User: The target is a lipocalin family protein from Croceivirga.

Its sequence: MKSIFKPLTFLCLLILFSCEKSTVEEEAIVADDAIIGLWNLVQIDDEDVTDLDCYNDSYIESDGENISFYILDLNEDGSCTEILVGTEALTIEEDFYYIGDEAMDFTITGNTLTWRVNATLTLLFKR

The starting minibinder: NSDDRRIKIAKKLKYAYAFYELRRLIIRKGYDEDEAIEIIIEKFGLDDEEDLEVLDEMLEFILKEESQ

What is the site like?

Reply: Binder helix 1 lies across hydrophobic target strands bearing Phe69, Ile71, Val85 and Trp115, bordered by acidic residues. Structures and effects alike come from computer prediction, with nothing measured in a lab.

User: What do the binder changes R5S and E21Q do?

Reply: Arg5 forms salt bridges with target Glu47 and Asp51 and hydrogen-bonds to the Asp48 backbone; binder Glu21 grazes target Val85. Predicted affinity decreases sharply. Gln21 gains a hydrogen bond to that valine's backbone, but Ser5 holds nothing, probably the greater loss.

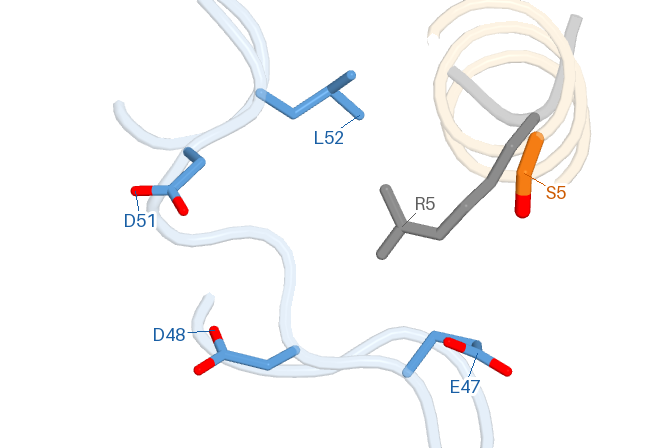
R5S near target Glu47 and Asp51, with the old side chain gray, the new orange and target residues blue. The close-ups each come from a single predicted structure, whose polar contacts are dashed; the discussion ignores those that don't recur across predictions.

User: And I9T, R23Q and S67A?

Reply: Ile9 rests against target Ile44, Glu47 and Leu52, Arg23 pairs with target Glu102, and Ser67 has no partner. Computed binding goes down. Thr9 keeps its neighbors, hydrogen-bonding to the glutamate, while Gln23 disengages. Lost charge or hydrophobic bulk could be responsible.

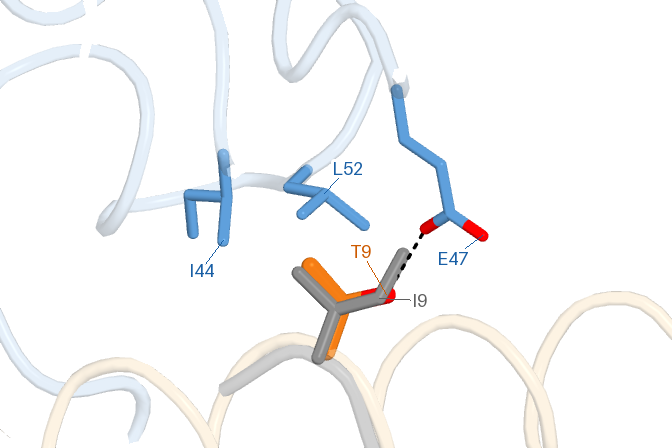
I9T beside target Ile44, Glu47 and Leu52.

User: What about R6A, I9V, R24K and F44V?

Reply: Arg6, like Ile9, touches target Leu52; Arg24 pairs with target Glu88; Phe44 covers target Ile83 and Val85. This variant is predicted to bind far worse. Lys24 keeps the salt bridge, but Ala6 and Val44 largely let go and Val9 loses target Ile44, suggesting too little bulk.

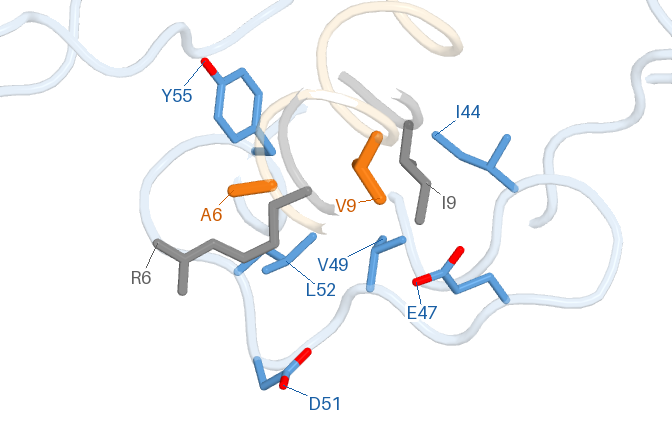
I9V and R6A near target Ile44, Val49, Leu52 and Tyr55.

User: How do R6F, I9F and R28N fare?

Reply: Arg6 and Ile9 share target Leu52, and Arg28 pairs with target Asp101. Predicted affinity decreases. The binder sits differently, with both phenylalanines against target Phe69 and Trp115, perhaps drawn to that aromatic patch.

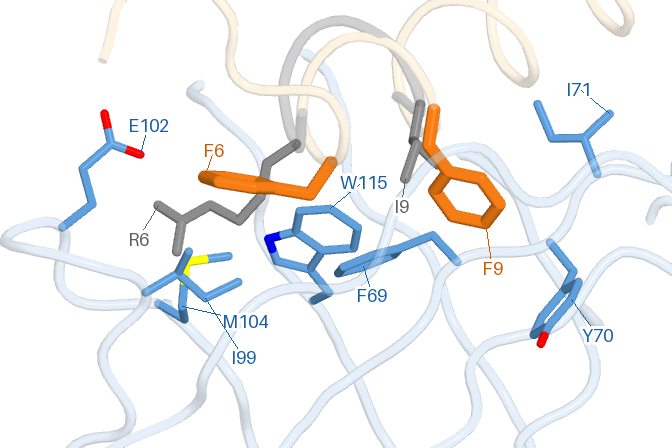
I9F and R6F near target Phe69 and Trp115, with the old binder overlaid on the new pose.

User: What happens with K14R, Y20N and R23A?

Reply: Lys14, Tyr20 and Arg23 contact target Asp73, Met104 and Glu102, respectively. Computed binding goes down steeply. No reliable placement emerges, so blaming the lost ring and charge is only an inference.

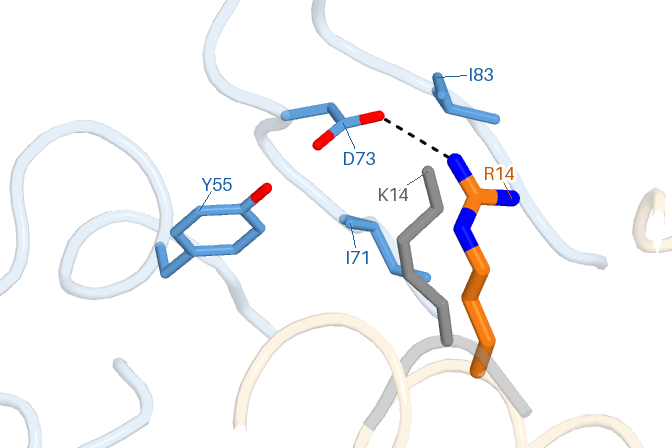
K14R near target Tyr55 and Asp73.

User: And E21H, R23N and R24L?

Reply: Glu21 brushes target Val85, while the arginines pair with target Glu102 and Glu88. The variant is expected to be a much weaker binder. Leu24 still touches target Glu88, but both salt bridges vanish, which likely outweighs extra packing by binder Tyr20.

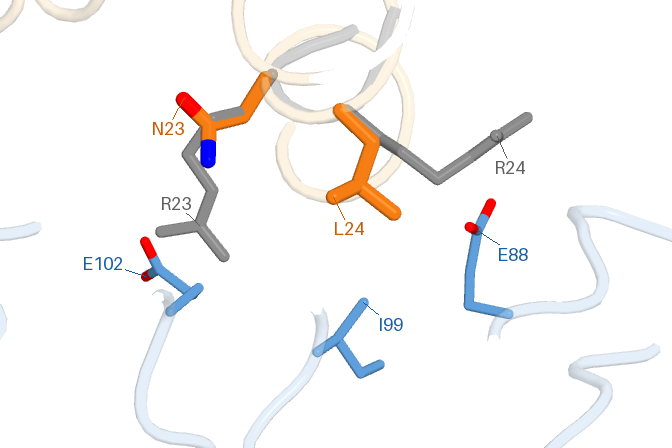
R24L and R23N near target Glu88 and Glu102, with the old binder overlaid on the new pose.

User: What follows from R5N and K12F?

Reply: Arg5 grips target Glu47 and Asp51; Lys12 pairs with target Asp45 and leans on Leu121. Predicted affinity decreases greatly. The binding arrangement becomes uncertain, plausibly because two positive charges facing an acidic loop are gone.

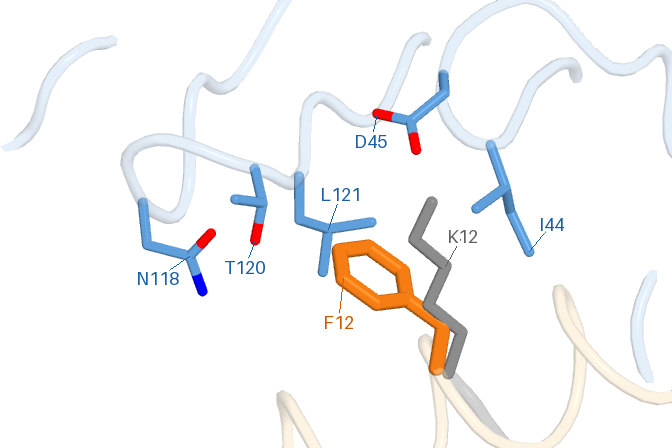
K12F near target Asp45 and Leu121, with the variant overlaid on the earlier pose.

User: How about R5M and R23K?

Reply: Arg5 pairs with that target loop, and Arg23 with target Glu102. This one is predicted to bind worse. Neither replacement makes a lasting contact; methionine is uncharged, and lysine may fall short in this setting.

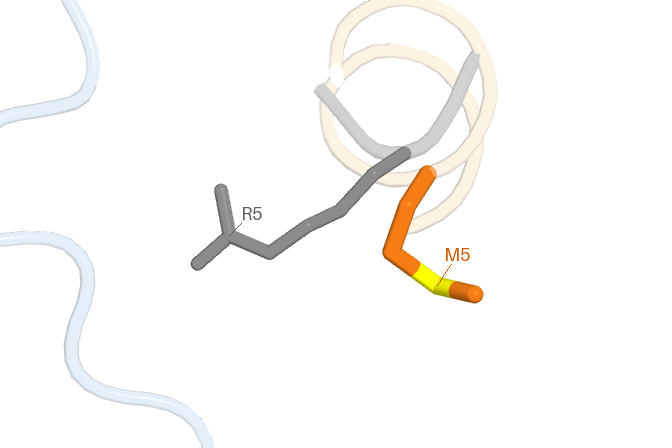
R5M, with the old binder overlaid on the new pose and no target residue close enough to draw.

User: What of I9M, K14L, Y17L and K43D?

Reply: Ile9 sits by target Leu52, Lys14 pairs with target Asp73, and Lys43 hydrogen-bonds to the target's Val85 backbone. Tyr17 nestles among target Phe69, Ile71, Val85 and Trp115. Computed binding goes far down. There is no dependable structure, but losing a central ring and adding acid near an acidic surface could both hurt.

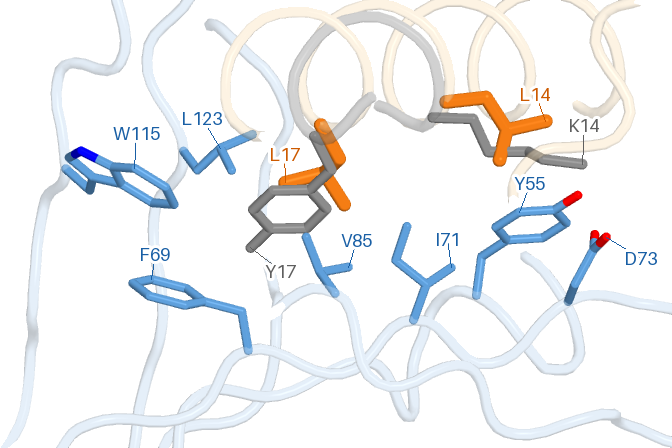
Y17L and K14L near target Phe69, Asp73 and Trp115.

User: And E21L, R23Q and F44A?

Reply: Glu21 skims target Val85, Arg23 pairs with target Glu102, and Phe44 lies on target Ile83 and Val85. A much weaker binder is expected. Gln23 manages a hydrogen bond to the glutamate, but Ala44 loses contact and binder Lys43 its hydrogen bond, suggesting helix 2 loosens.

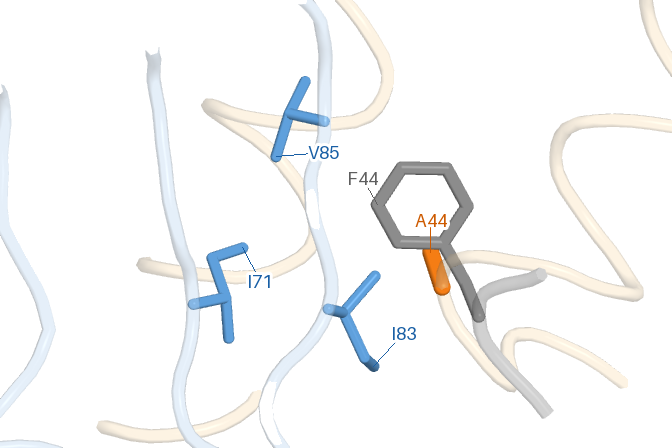
F44A near target Ile71, Ile83 and Val85.

User: What do I9V, K12W and L13F do?

Reply: Ile9 touches target Ile44, Lys12 pairs with target Asp45, and Leu13 fits among target Ile44, Ile71 and Leu123. Predicted affinity decreases sharply. The binder cannot be placed with confidence; crowding and the lost charge are possible causes.

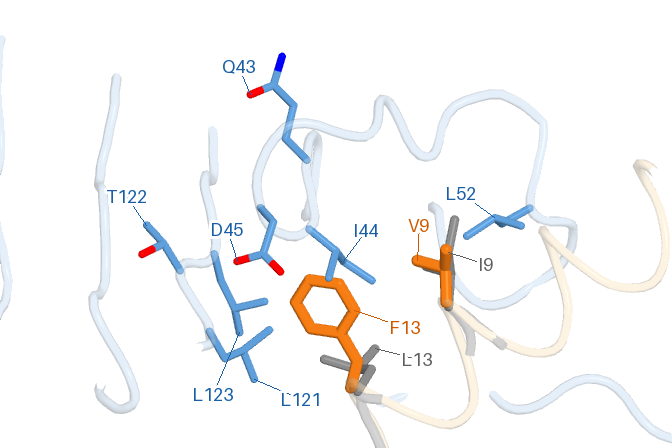
L13F and I9V near target Ile44, Leu52 and Leu123, with the variant overlaid on the earlier pose.

User: How do R23I and F44G fare?

Reply: Arg23 meets target Glu102, and Phe44 target Ile83 and Val85. The variant is predicted to bind much worse. Ile23 hardly reaches its partner, and Gly44 holds nothing. Glycine may also destabilize helix 2.

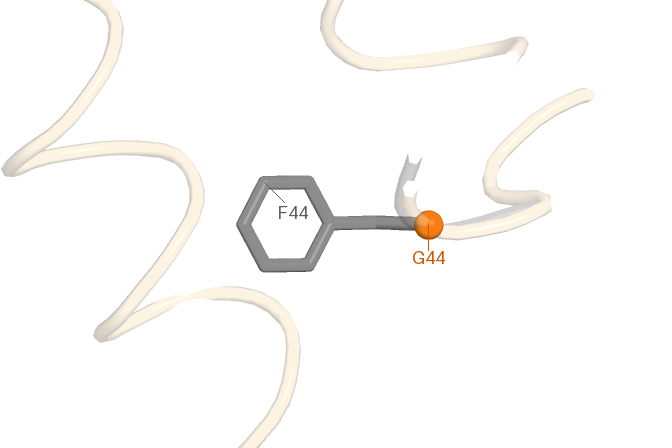
F44G, with the old binder overlaid on the new pose and no target residue near enough to show.

User: What about K12H and A16V?

Reply: Lys12 pairs with target Asp45, while Ala16 lightly touches target Val117 and Leu121. Computed binding goes down a long way. No trustworthy contacts explain it, though histidine is mostly neutral and valine may crowd the interface. The starting design remains the current lead.

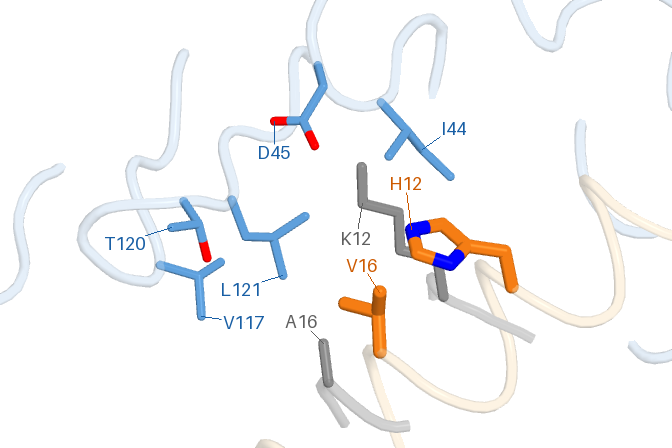
K12H and A16V near target Asp45, Val117 and Leu121.

User: And I9L, Y20F and E66I?

Reply: Ile9 contacts target Ile44, Glu47 and Leu52, Tyr20 only target Met104, and Glu66 nothing steadily. Predicted affinity increases, making this the current lead. Leu9 keeps the same partners and Ile66 stays free, while Phe20 adds target Phe69 and Trp115. Dropping the hydroxyl may suit that hydrophobic patch, though no change is isolated.

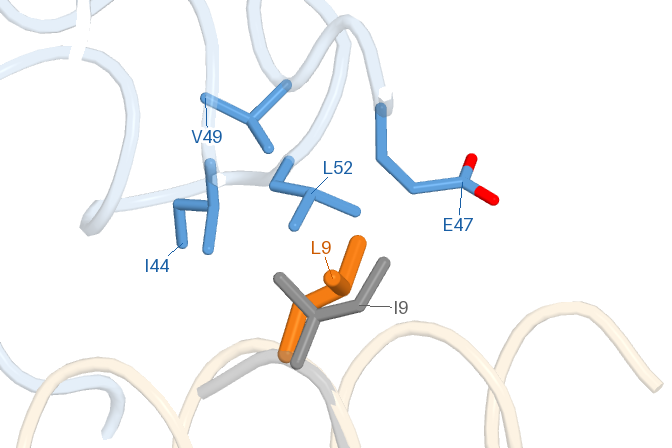
I9L beside target Ile44, Glu47 and Leu52.

User: What happens with E21Y and F61E?

Reply: Glu21 only grazes target Val85, and Phe61 has no regular partner. Computed binding goes up, and both changes join the current lead. Tyr21 lies against target Val85 and Glu88, hydrogen-bonding to the latter; Glu61 brushes target Asn118 and Ala119. Added packing and less repulsion between acids may both help.

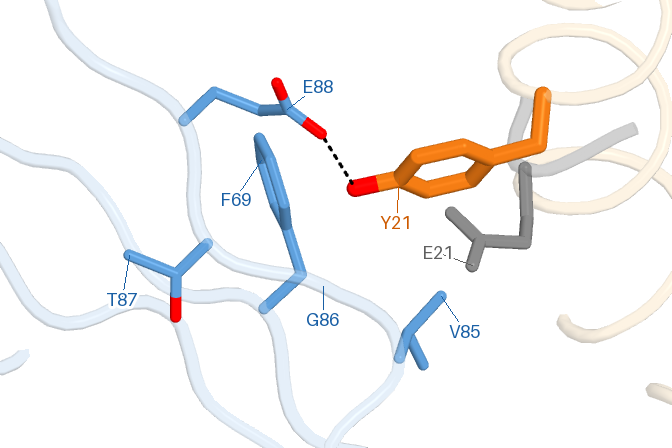
E21Y near target Val85 and Glu88.

User: How about Y17F, R23K, R24K and I40V?

Reply: Tyr17 occupies the target's aromatic patch, Arg23 pairs with target Glu102, Arg24 with target Glu88 and Glu102, and Ile40 makes no stable contact. This is expected to be a stronger binder and becomes the current lead. Phe17 adds target Leu123, and each lysine keeps one salt bridge, although binder Tyr21 loses target Glu88. A less polar ring with the charges preserved is a plausible explanation.

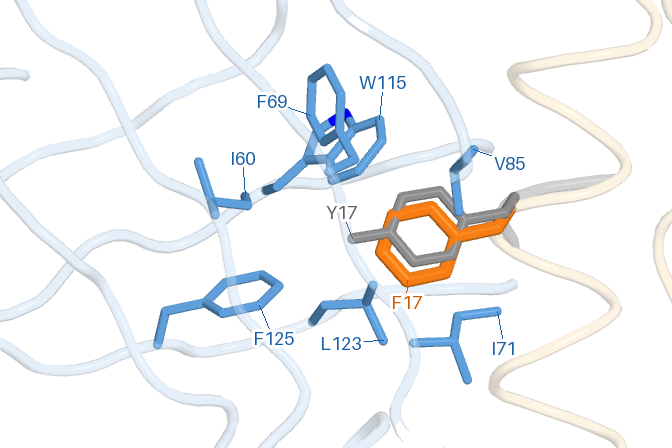
Y17F among target Phe69, Ile71, Trp115 and Leu123.

User: And F20W, Y21M and K24R?

Reply: Phe20 touches target Phe69, Ile99, Met104 and Trp115, Tyr21 target Val85, and Lys24 target Glu88. Predicted affinity decreases, so the current lead stands. Arg24 keeps the salt bridge, but Trp20 loses target Phe69 and Ile99, and Met21 scarcely meets the valine, pointing to poorer packing.

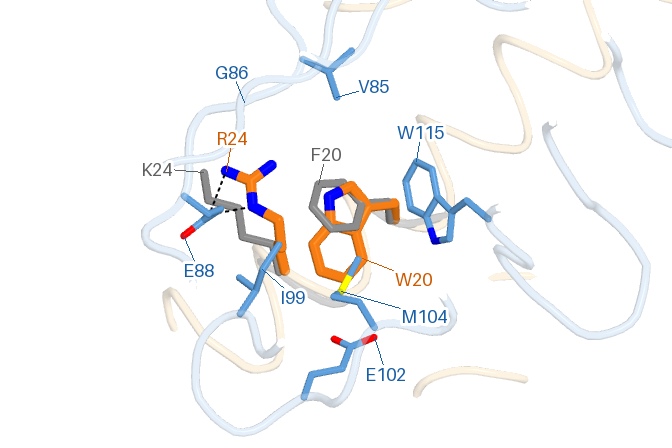
F20W and K24R near target Glu88, Met104 and Trp115.

User: What do R5S, L9R, L13F and F20K do?

Reply: Arg5 and Leu9 engage the target's acidic loop, Leu13 touches target Leu41, Tyr55 and Leu123, and Phe20 covers the aromatic patch. The variant is predicted to bind far worse. Arg9 takes over the salt bridges Ser5 gives up, and Phe13 gains neighbors. Lys20 pairs with target Glu102 but abandons most of the patch, which may outweigh those gains.

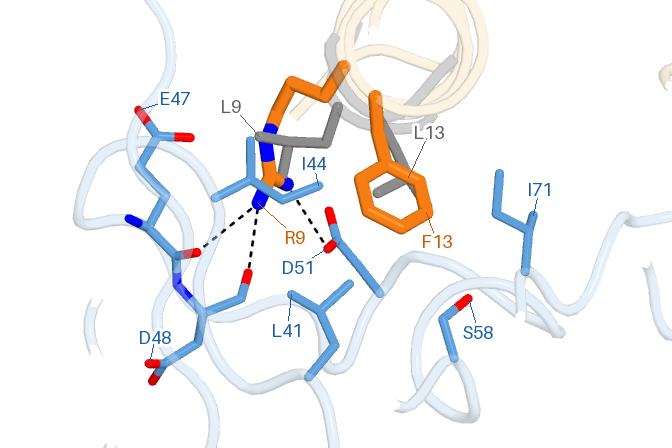
L13F and L9R near target Leu41, Ile44, Glu47 and Asp51.

User: Which design is best overall?

Reply: The one carrying I9L, Y17F, Y20F, E21Y, R23K, R24K, I40V, F61E and E66I. It is far superior to the start by the score, with a confidently predicted interface.

Its sequence: NSDDRRIKLAKKLKYAFAFFYLKKLIIRKGYDEDEAIEIVIEKFGLDDEEDLEVLDEMLEEILKEISQ

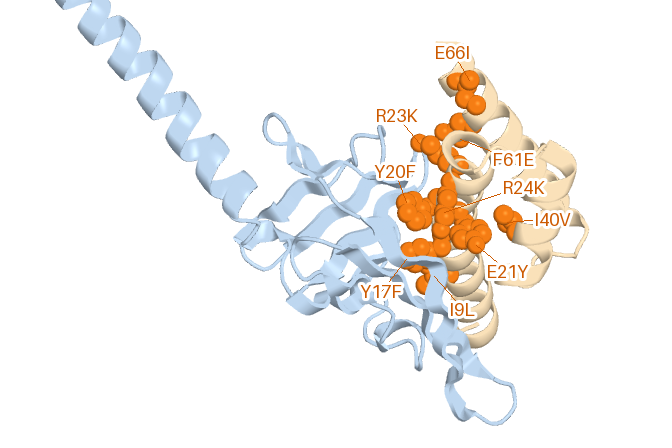
The final complex, with the target pale blue, the binder pale orange and changed side chains as orange spheres.

User: What does this target want from a binder?

Reply: The predictions favor a hydrophobic helix face edged with positive charge, though changes came in groups, so individual preferences are inferred. At the center, binder Phe17 and Phe20 cover target Phe69 and Trp115. The binder's Leu9, Leu13 and small Ala16 extend that face, while its Tyr21 and Phe44 rest on target Val85.

Around the edge, binder Arg5 pairs with target Glu47 and Asp51, and binder Lys12, Lys14, Lys23 and Lys24 with target Asp45, Asp73, Glu102 and Glu88, respectively. The predictions disfavor variants that neutralize these charges, shrink binder Phe44, enlarge binder Leu13 or Ala16, or replace the central rings with nonaromatic side chains.